# Minibinder design against Amycolatopsis ClpS

The target is the adaptor protein ClpS core domain-containing protein from Amycolatopsis.

Target sequence: MEAERHWAVVVHNDDANTHAGVAYVVGRVFGLPVDRGFEFADDVHESGSSVLTWCSTQDTAEDLVARLQVHGLHATVGIPS

Starting binder: SDEELIKLIIKVGKNYIKKSPISKALEKLSKIPSKKLFKLLKKFKDYPVLQEVLEDVKENIGNPEIVAAAAVYATDLAVKIDKAQ

This is the structural model for those sequences.
Amino acid sequence: MEAERHWAVVVHNDDANTHAGVAYVVGRVFGLPVDRGFEFADDVHESGSSVLTWCSTQDTAEDLVARLQVHGLHATVGIPS
Amino acid sequence: SDEELIKLIIKVGKNYIKKSPISKALEKLSKIPSKKLFKLLKKFKDYPVLQEVLEDVKENIGNPEIVAAAAVYATDLAVKIDKAQ
Repeated sequence: MEAERHWAVVVHNDDANTHAGVAYVVGRVFGLPVDRGFEFADDVHESGSSVLTWCSTQDTAEDLVARLQVHGLHATVGIPS
Repeated sequence: SDEELIKLIIKVGKNYIKKSPISKALEKLSKIPSKKLFKLLKKFKDYPVLQEVLEDVKENIGNPEIVAAAAVYATDLAVKIDKAQ
């Protein structure tokens, strides 16, 4: 029942980070290939924010957000609307 | 040695020529003179996040794409820290 709820890990655009900075951190924290990380960074820049992944538990999403924040990214946990 | 890793990421970052999403970031990096970039990265090398980047470079030394991306990130981070001070 609770397993179908998904907690979004959302990365937001900010002026302090470049596309490469977002791409590198997301790739290393989430384990994406470099080219996939840059594609995600493009989405963040173009859309203002983008969902990195969906987690089945809030704890997992908060852990990923915290790891992204340690590297200076603007990240939050979102709940599906 | 941290200094040798810094010299490596500068060298790889400035010489990495590829048609990929990283190209714009590498262009910005190449506009900073190497001596200035070395001084900047050395100044902040003991910050935990920068140490993590240097360790990642050490572990991925044979992958120039990762090293080039690390160079861009470390540079952006160091510039940001420097401006905040």

All structures and binding outcomes here are computed, and none has been measured.

## The binder's helix 5 and the loop before helix 2

Round 1 substitutes I22Y and Y73I, and computed binding drops steeply from the starting design. Originally, binder I22 rests on target F38, while binder Y73 lies against target G21, Y24 and V25 and hydrogen-bonds to the backbone of H71. Isoleucine cannot make that side-chain bond, but the variant has no reliable pose to show which change matters.

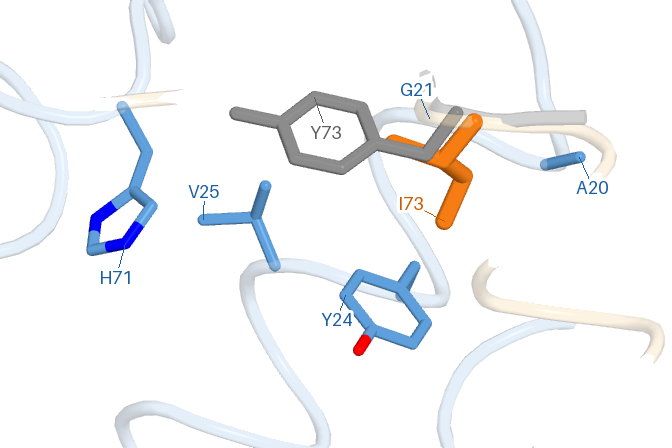
Y73I superposed on the earlier pose near target G21, Y24, V25 and H71, with the old side chain gray, the new orange and target residues blue. Each close-up shows one of several predicted models, with close polar atoms joined by dashes; the discussion ignores those that don't recur across predictions.

Round 2 brings S23D and L77F. The variant far outperforms the start in silico and becomes the incumbent, the design to beat. Where serine had no steady contact, binder D23 touches target T18 and hydrogen-bonds to the H19 backbone, a natural partner for a carboxylate. Position 77 has no steady contact before or after. The pose shifts: binder P21 and I22 leave target F38, binder Y16 meets target A20, and binder A25 and L26 reach target T18, which binder D76 releases. This reseating may explain the gain.

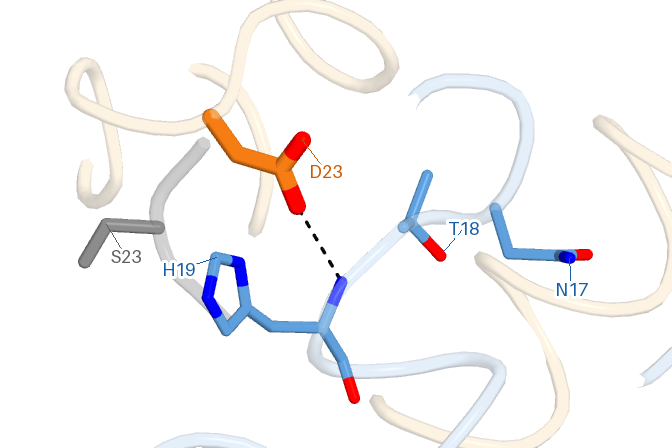
S23D near target N17, T18 and H19, with the old binder superposed on the variant's pose.

With L26Q and V53I in round 3, computed binding falls sharply. In the incumbent, binder L26 in helix 2 leans on target T18, and binder V53 in helix 4 on target Y24. Glutamine makes a nonpolar contact polar and isoleucine adds bulk, but no dependable pose emerges to separate their effects.

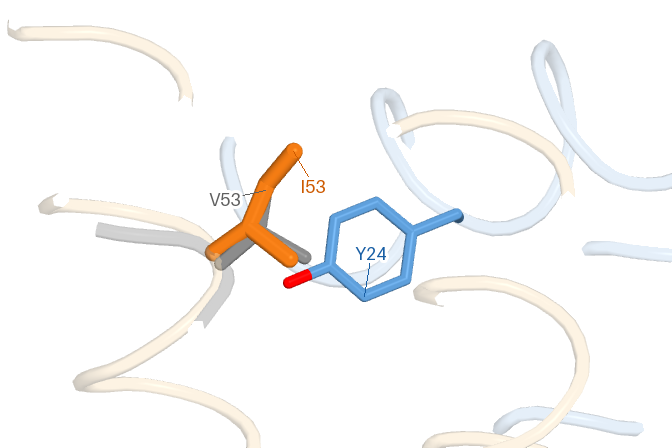
V53I beside target Y24.

Round 4, D23E with Y73N, underperforms heavily in silico. Glutamate lengthens the binder side chain that bonds to the target's H19 backbone, and asparagine removes the ring lying against target G21, Y24, V25 and H71. Either could be costly, and the pose is too uncertain to say which.

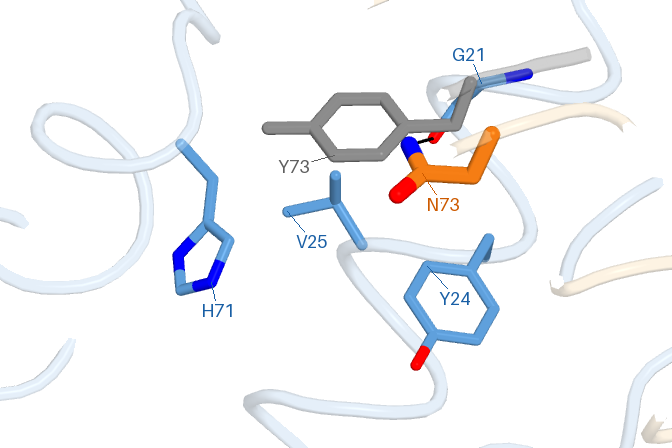
Y73N near target G21, Y24, V25 and H71.

Round 5 pairs Y73H with D76N, and computed binding rises greatly, making this the incumbent. Binder H73 keeps tyrosine's packing partners but hydrogen-bonds to target H71 itself instead of its backbone. Binder D76, in helix 5, only grazed target A16 and T18, whereas N76 sits against T18 and bonds to the A16 backbone, plausibly because an amide can donate a hydrogen bond. Binder K80 gives up its bond to that backbone, binder A25 reaches target A16, and binder K24 forms a salt bridge with target D15. The credit belongs to the pair.

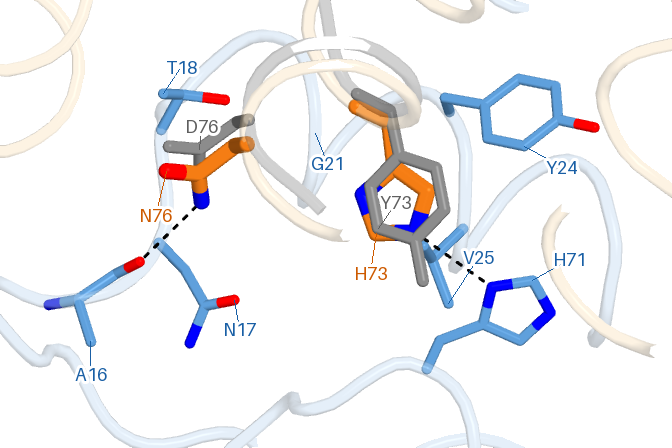
Y73H and D76N among target A16, N17, T18, G21, Y24, V25 and H71.

## Around target D15 to H19 and R28

A25S and E52A, in round 6, send computed binding far down. Binder A25 in helix 2 had nestled against target A16, N17 and T18, while binder E52 in helix 4 formed a salt bridge with target R28 and a hydrogen bond with H71. Alanine can make neither bond, and serine adds polarity at a close contact, though without a reliable pose both explanations are tentative.

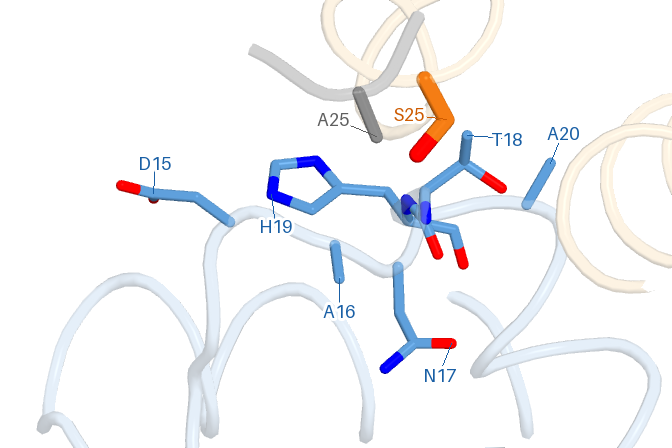
A25S superposed on the earlier pose beside target D15 through A20.

In round 7, D56S and N76Q together underperform the incumbent by a wide margin in silico. Serine at binder position 56, in helix 4, still touches target Y24 but loses aspartate's hydrogen bond to it and the salt bridge with R28. Binder Q76 keeps the bond to the target's A16 backbone and adds one to T18, yet binder K24 parts from target D15, and binder A25 from target N17. The lost charge pairs are a likely cost.

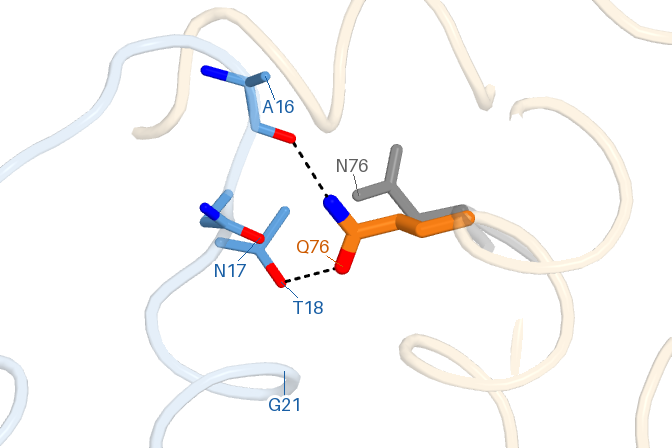
N76Q near target A16, N17, T18 and G21.

Round 8 tries D23R and L26I, and computed binding is much lower. Arginine replaces the short acid that bonds to the target's H19 backbone with a long positive chain, and isoleucine reshapes the binder's contact with target T18. The charge reversal looks more disruptive, but the model finds no convincing pose to confirm it.

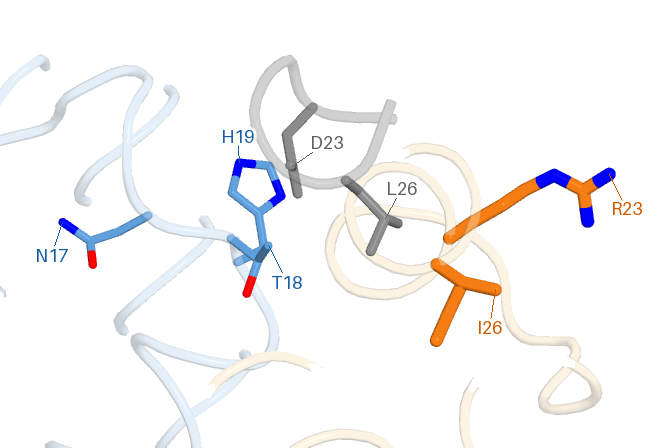
D23R and L26I superposed on the earlier pose near target N17, T18 and H19.

Round 9 makes K24R and K80R, leaving computed binding about level, so the incumbent stays. Binder R24 preserves the salt bridge with target D15. Binder R80, in helix 5, keeps lysine's hydrogen bond to target N17, adds packing against A16 and G72, and bonds to the G72 backbone. Both sites appear to accept either positive residue, and the extra contacts bring no evident benefit.

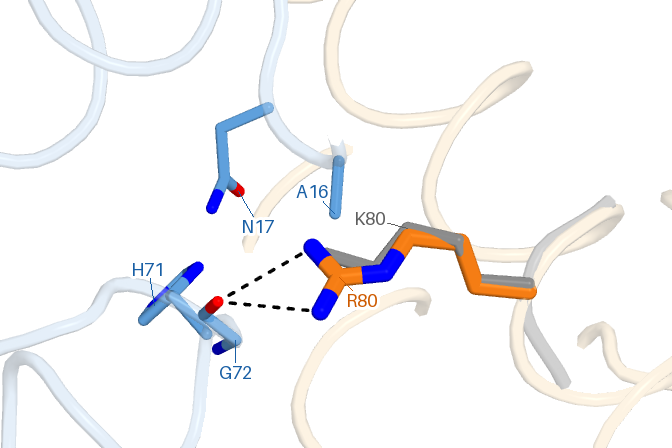
K80R near target A16, N17, H71 and G72.

## Around target H71, V34 and F38

H73F and F77K make up round 10, which performs far worse in silico. Phenylalanine keeps a ring at binder position 73 but cannot hydrogen-bond to target H71. Lysine puts a charge where binder F77 now rests against that same histidine. No trustworthy pose results, so the damage cannot be assigned.

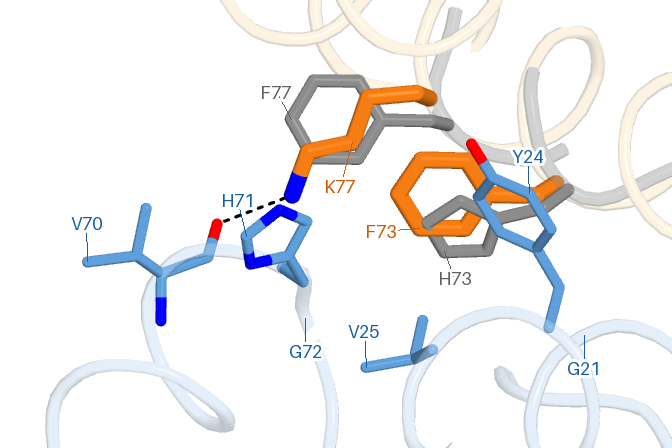
H73F and F77K near target G21, Y24, V25, V70, H71 and G72.

Round 11 combines Y16R and F77L, and computed binding goes down steeply. The binder loses aromatic rings that lay against the target, Y16 in helix 1 on A20 and F77 on H71. Those flat surfaces may help seat it, although the uncertain pose leaves this open.

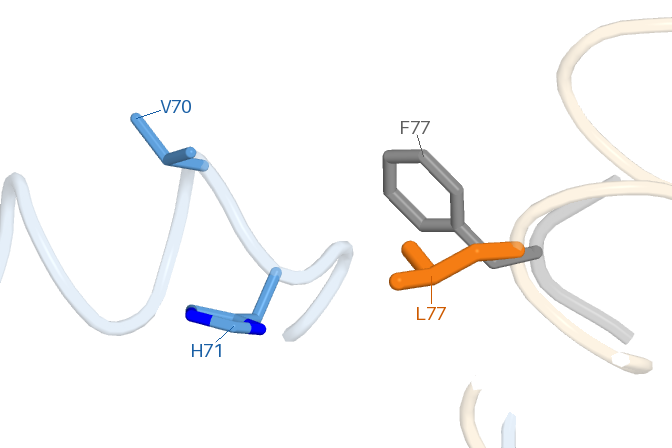
F77L beside target V70 and H71.

With I22Q and I66F, round 12 outperforms the incumbent in silico and replaces it. Binder I22 had been touching target H19, whereas Q22 has no steady partner. In helix 5, binder F66 keeps isoleucine's contact with target V34 and extends to Y24, while binder A25 slips off target A16. Wider nonpolar packing could help, as could a polar residue in the loop, but neither is tested alone.

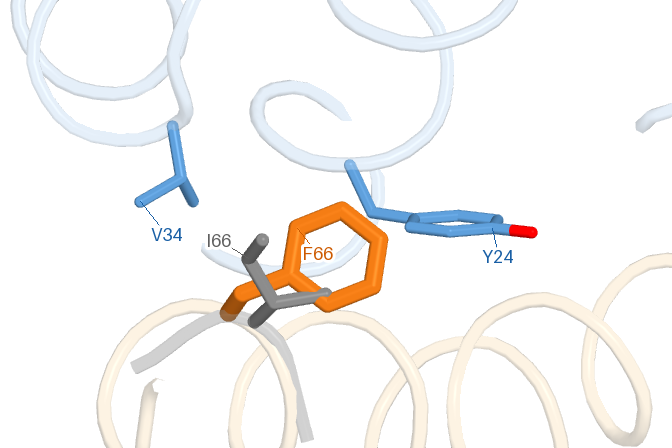
I66F near target Y24 and V34.

After E65R and F77K in round 13, computed binding is far lower. Binder position 65, in helix 5, trades packing on target V34 and F38 for a salt bridge with D35, and binder K77 trades packing on target H71 for a bond to its backbone. Binder L26 gains target F38 and binder K80 bonds to the target's A16 backbone, but binder Y16, D23 and K24 lose their holds on target A20, H19 and D15, respectively. The new bonds apparently fail to compensate.

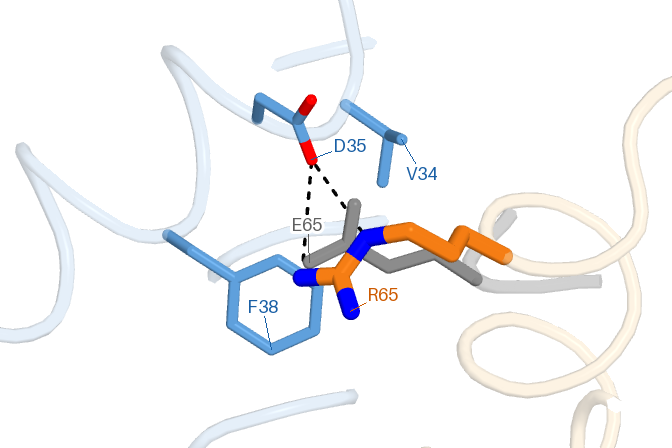
E65R near target V34, D35 and F38.

Round 14, V53I with F66A, ties with the incumbent in silico and is not kept. Binder I53 touches target Y24 as valine did. Binder A66 retains target V34 but loses Y24, which binder A69 picks up. Binder H73 gains a bond to the target's H71 backbone, and binder N76 leaves target T18. The ring at 66 thus seems dispensable here, and this tolerance of V53I points toward L26Q as the problem in round 3.

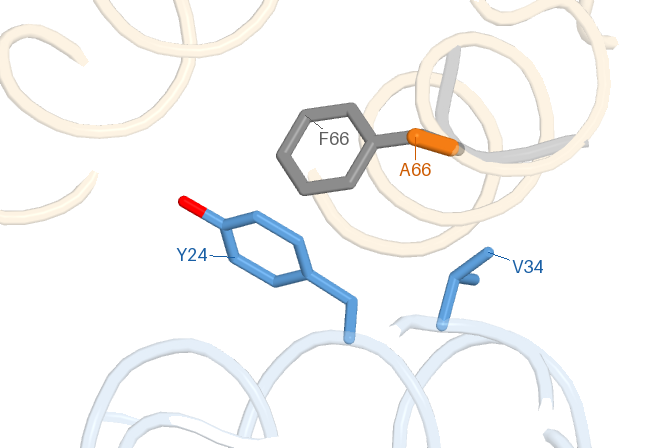
F66A near target Y24 and V34.

Round 15 introduces E65I and K80L, and computed binding goes down. Despite being nonpolar, binder I65 only brushes target V34 and F38, where the longer glutamate made firm contact. Binder L80 touches target A16 but cannot keep lysine's hydrogen bond to N17. Either loss could account for the decline.

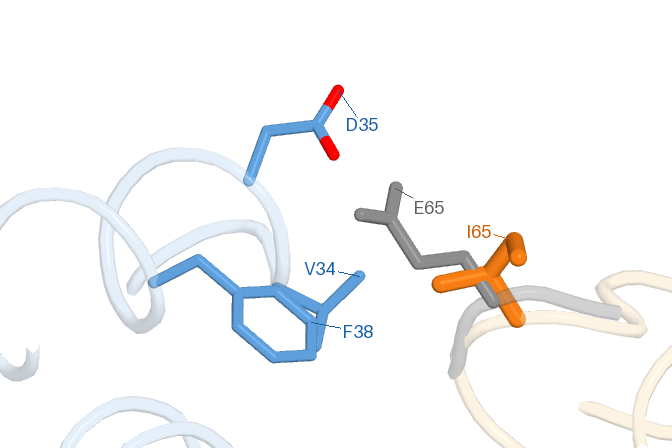
E65I near target V34, D35 and F38.

Round 16 pairs E65I with H73T and underperforms badly in silico. This time binder I65 does settle against target V34 and F38. Binder T73 reaches target G21 and Y24 but loses V25 and H71, including the hydrogen bond. Binder V49 also leaves target V70 and H71, and binder N76 leaves target T18. This suggests that threonine is too short to replace histidine.

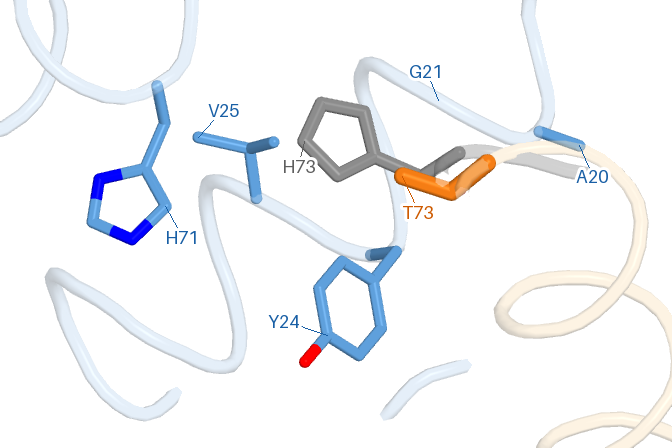
H73T near target A20, G21, Y24, V25 and H71.

## The binder's helices 2 and 4

D23L and A25V, in round 17, lower computed binding drastically. The binder loses D23's bond to the target's H19 backbone and A25's fit against target N17 and T18, and neither replacement finds a steady partner. Binder K24 and L26 also release target D15 and T18. The segment seems to lift away, perhaps because leucine cannot make the bond or valine is too bulky.

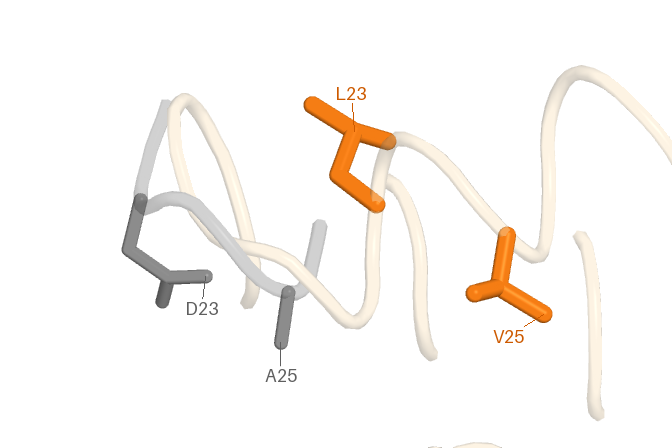
D23L and A25V, with the old binder superposed on the variant's pose.

Round 18 tests E52D and F77W, and computed binding is essentially unchanged, so the incumbent stands. Binder D52 retains the salt bridge with target R28 and the hydrogen bond to H71, adding a bond from its own backbone to R28. Binder W77 only skims target V70 and H71, where phenylalanine packed against H71. Binder K24 loses target D15, and binder A25 loses target N17. Gains and losses may cancel.

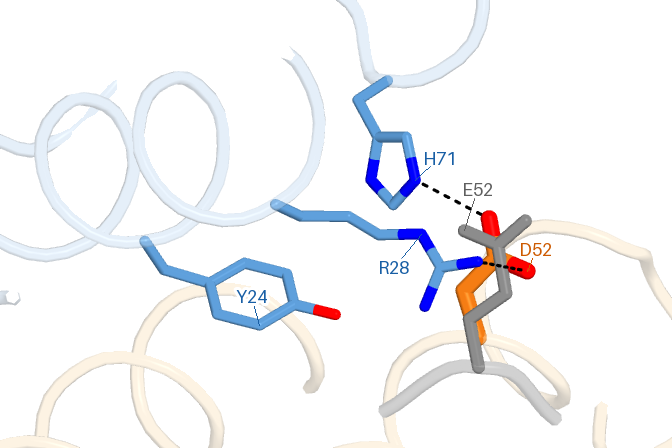
E52D near target Y24, R28 and H71.

## The whole interface

The best design comes from round 12 and carries I22Q, S23D, I66F, Y73H, D76N and L77F. It far outperforms the start in silico, with a confidently predicted interface.

Final binder: SDEELIKLIIKVGKNYIKKSPQDKALEKLSKIPSKKLFKLLKKFKDYPVLQEVLEDVKENIGNPEFVAAAAVHATNFAVKIDKAQ

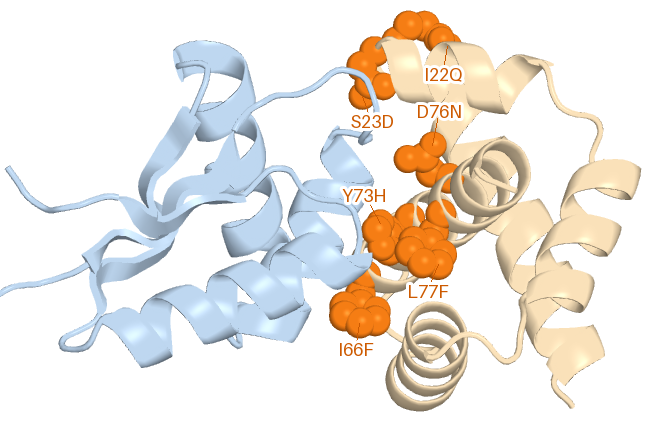
The final complex, with the target pale blue, the binder pale orange and side chains that differ from the start as orange spheres.

Because every round changes a pair of residues, single-position preferences are inferences. The predictions favor a hydrogen-bonding ring at binder position 73, particularly histidine, against target G21, Y24, V25 and H71, with an aromatic neighbor at 77. They favor acids at binder 52 and 56 facing target R28, and nonpolar residues at 53, 66 and 70 around target Y24 and V34, with some latitude in size. Glutamate at binder 65 serves for packing on target V34 and F38, as does tyrosine at binder 16 on target A20.

Along the target's D15 to H19 stretch, the predictions favor binder D23 and N76 for backbone hydrogen bonds, a small A25 and nonpolar L26 for close packing, and lysine or arginine at 24 and 80. They disfavor designs that replace D23, enlarge A25, remove the acids facing target R28, put lysine at 77, or strip position 73 of its ring or its hydrogen bond.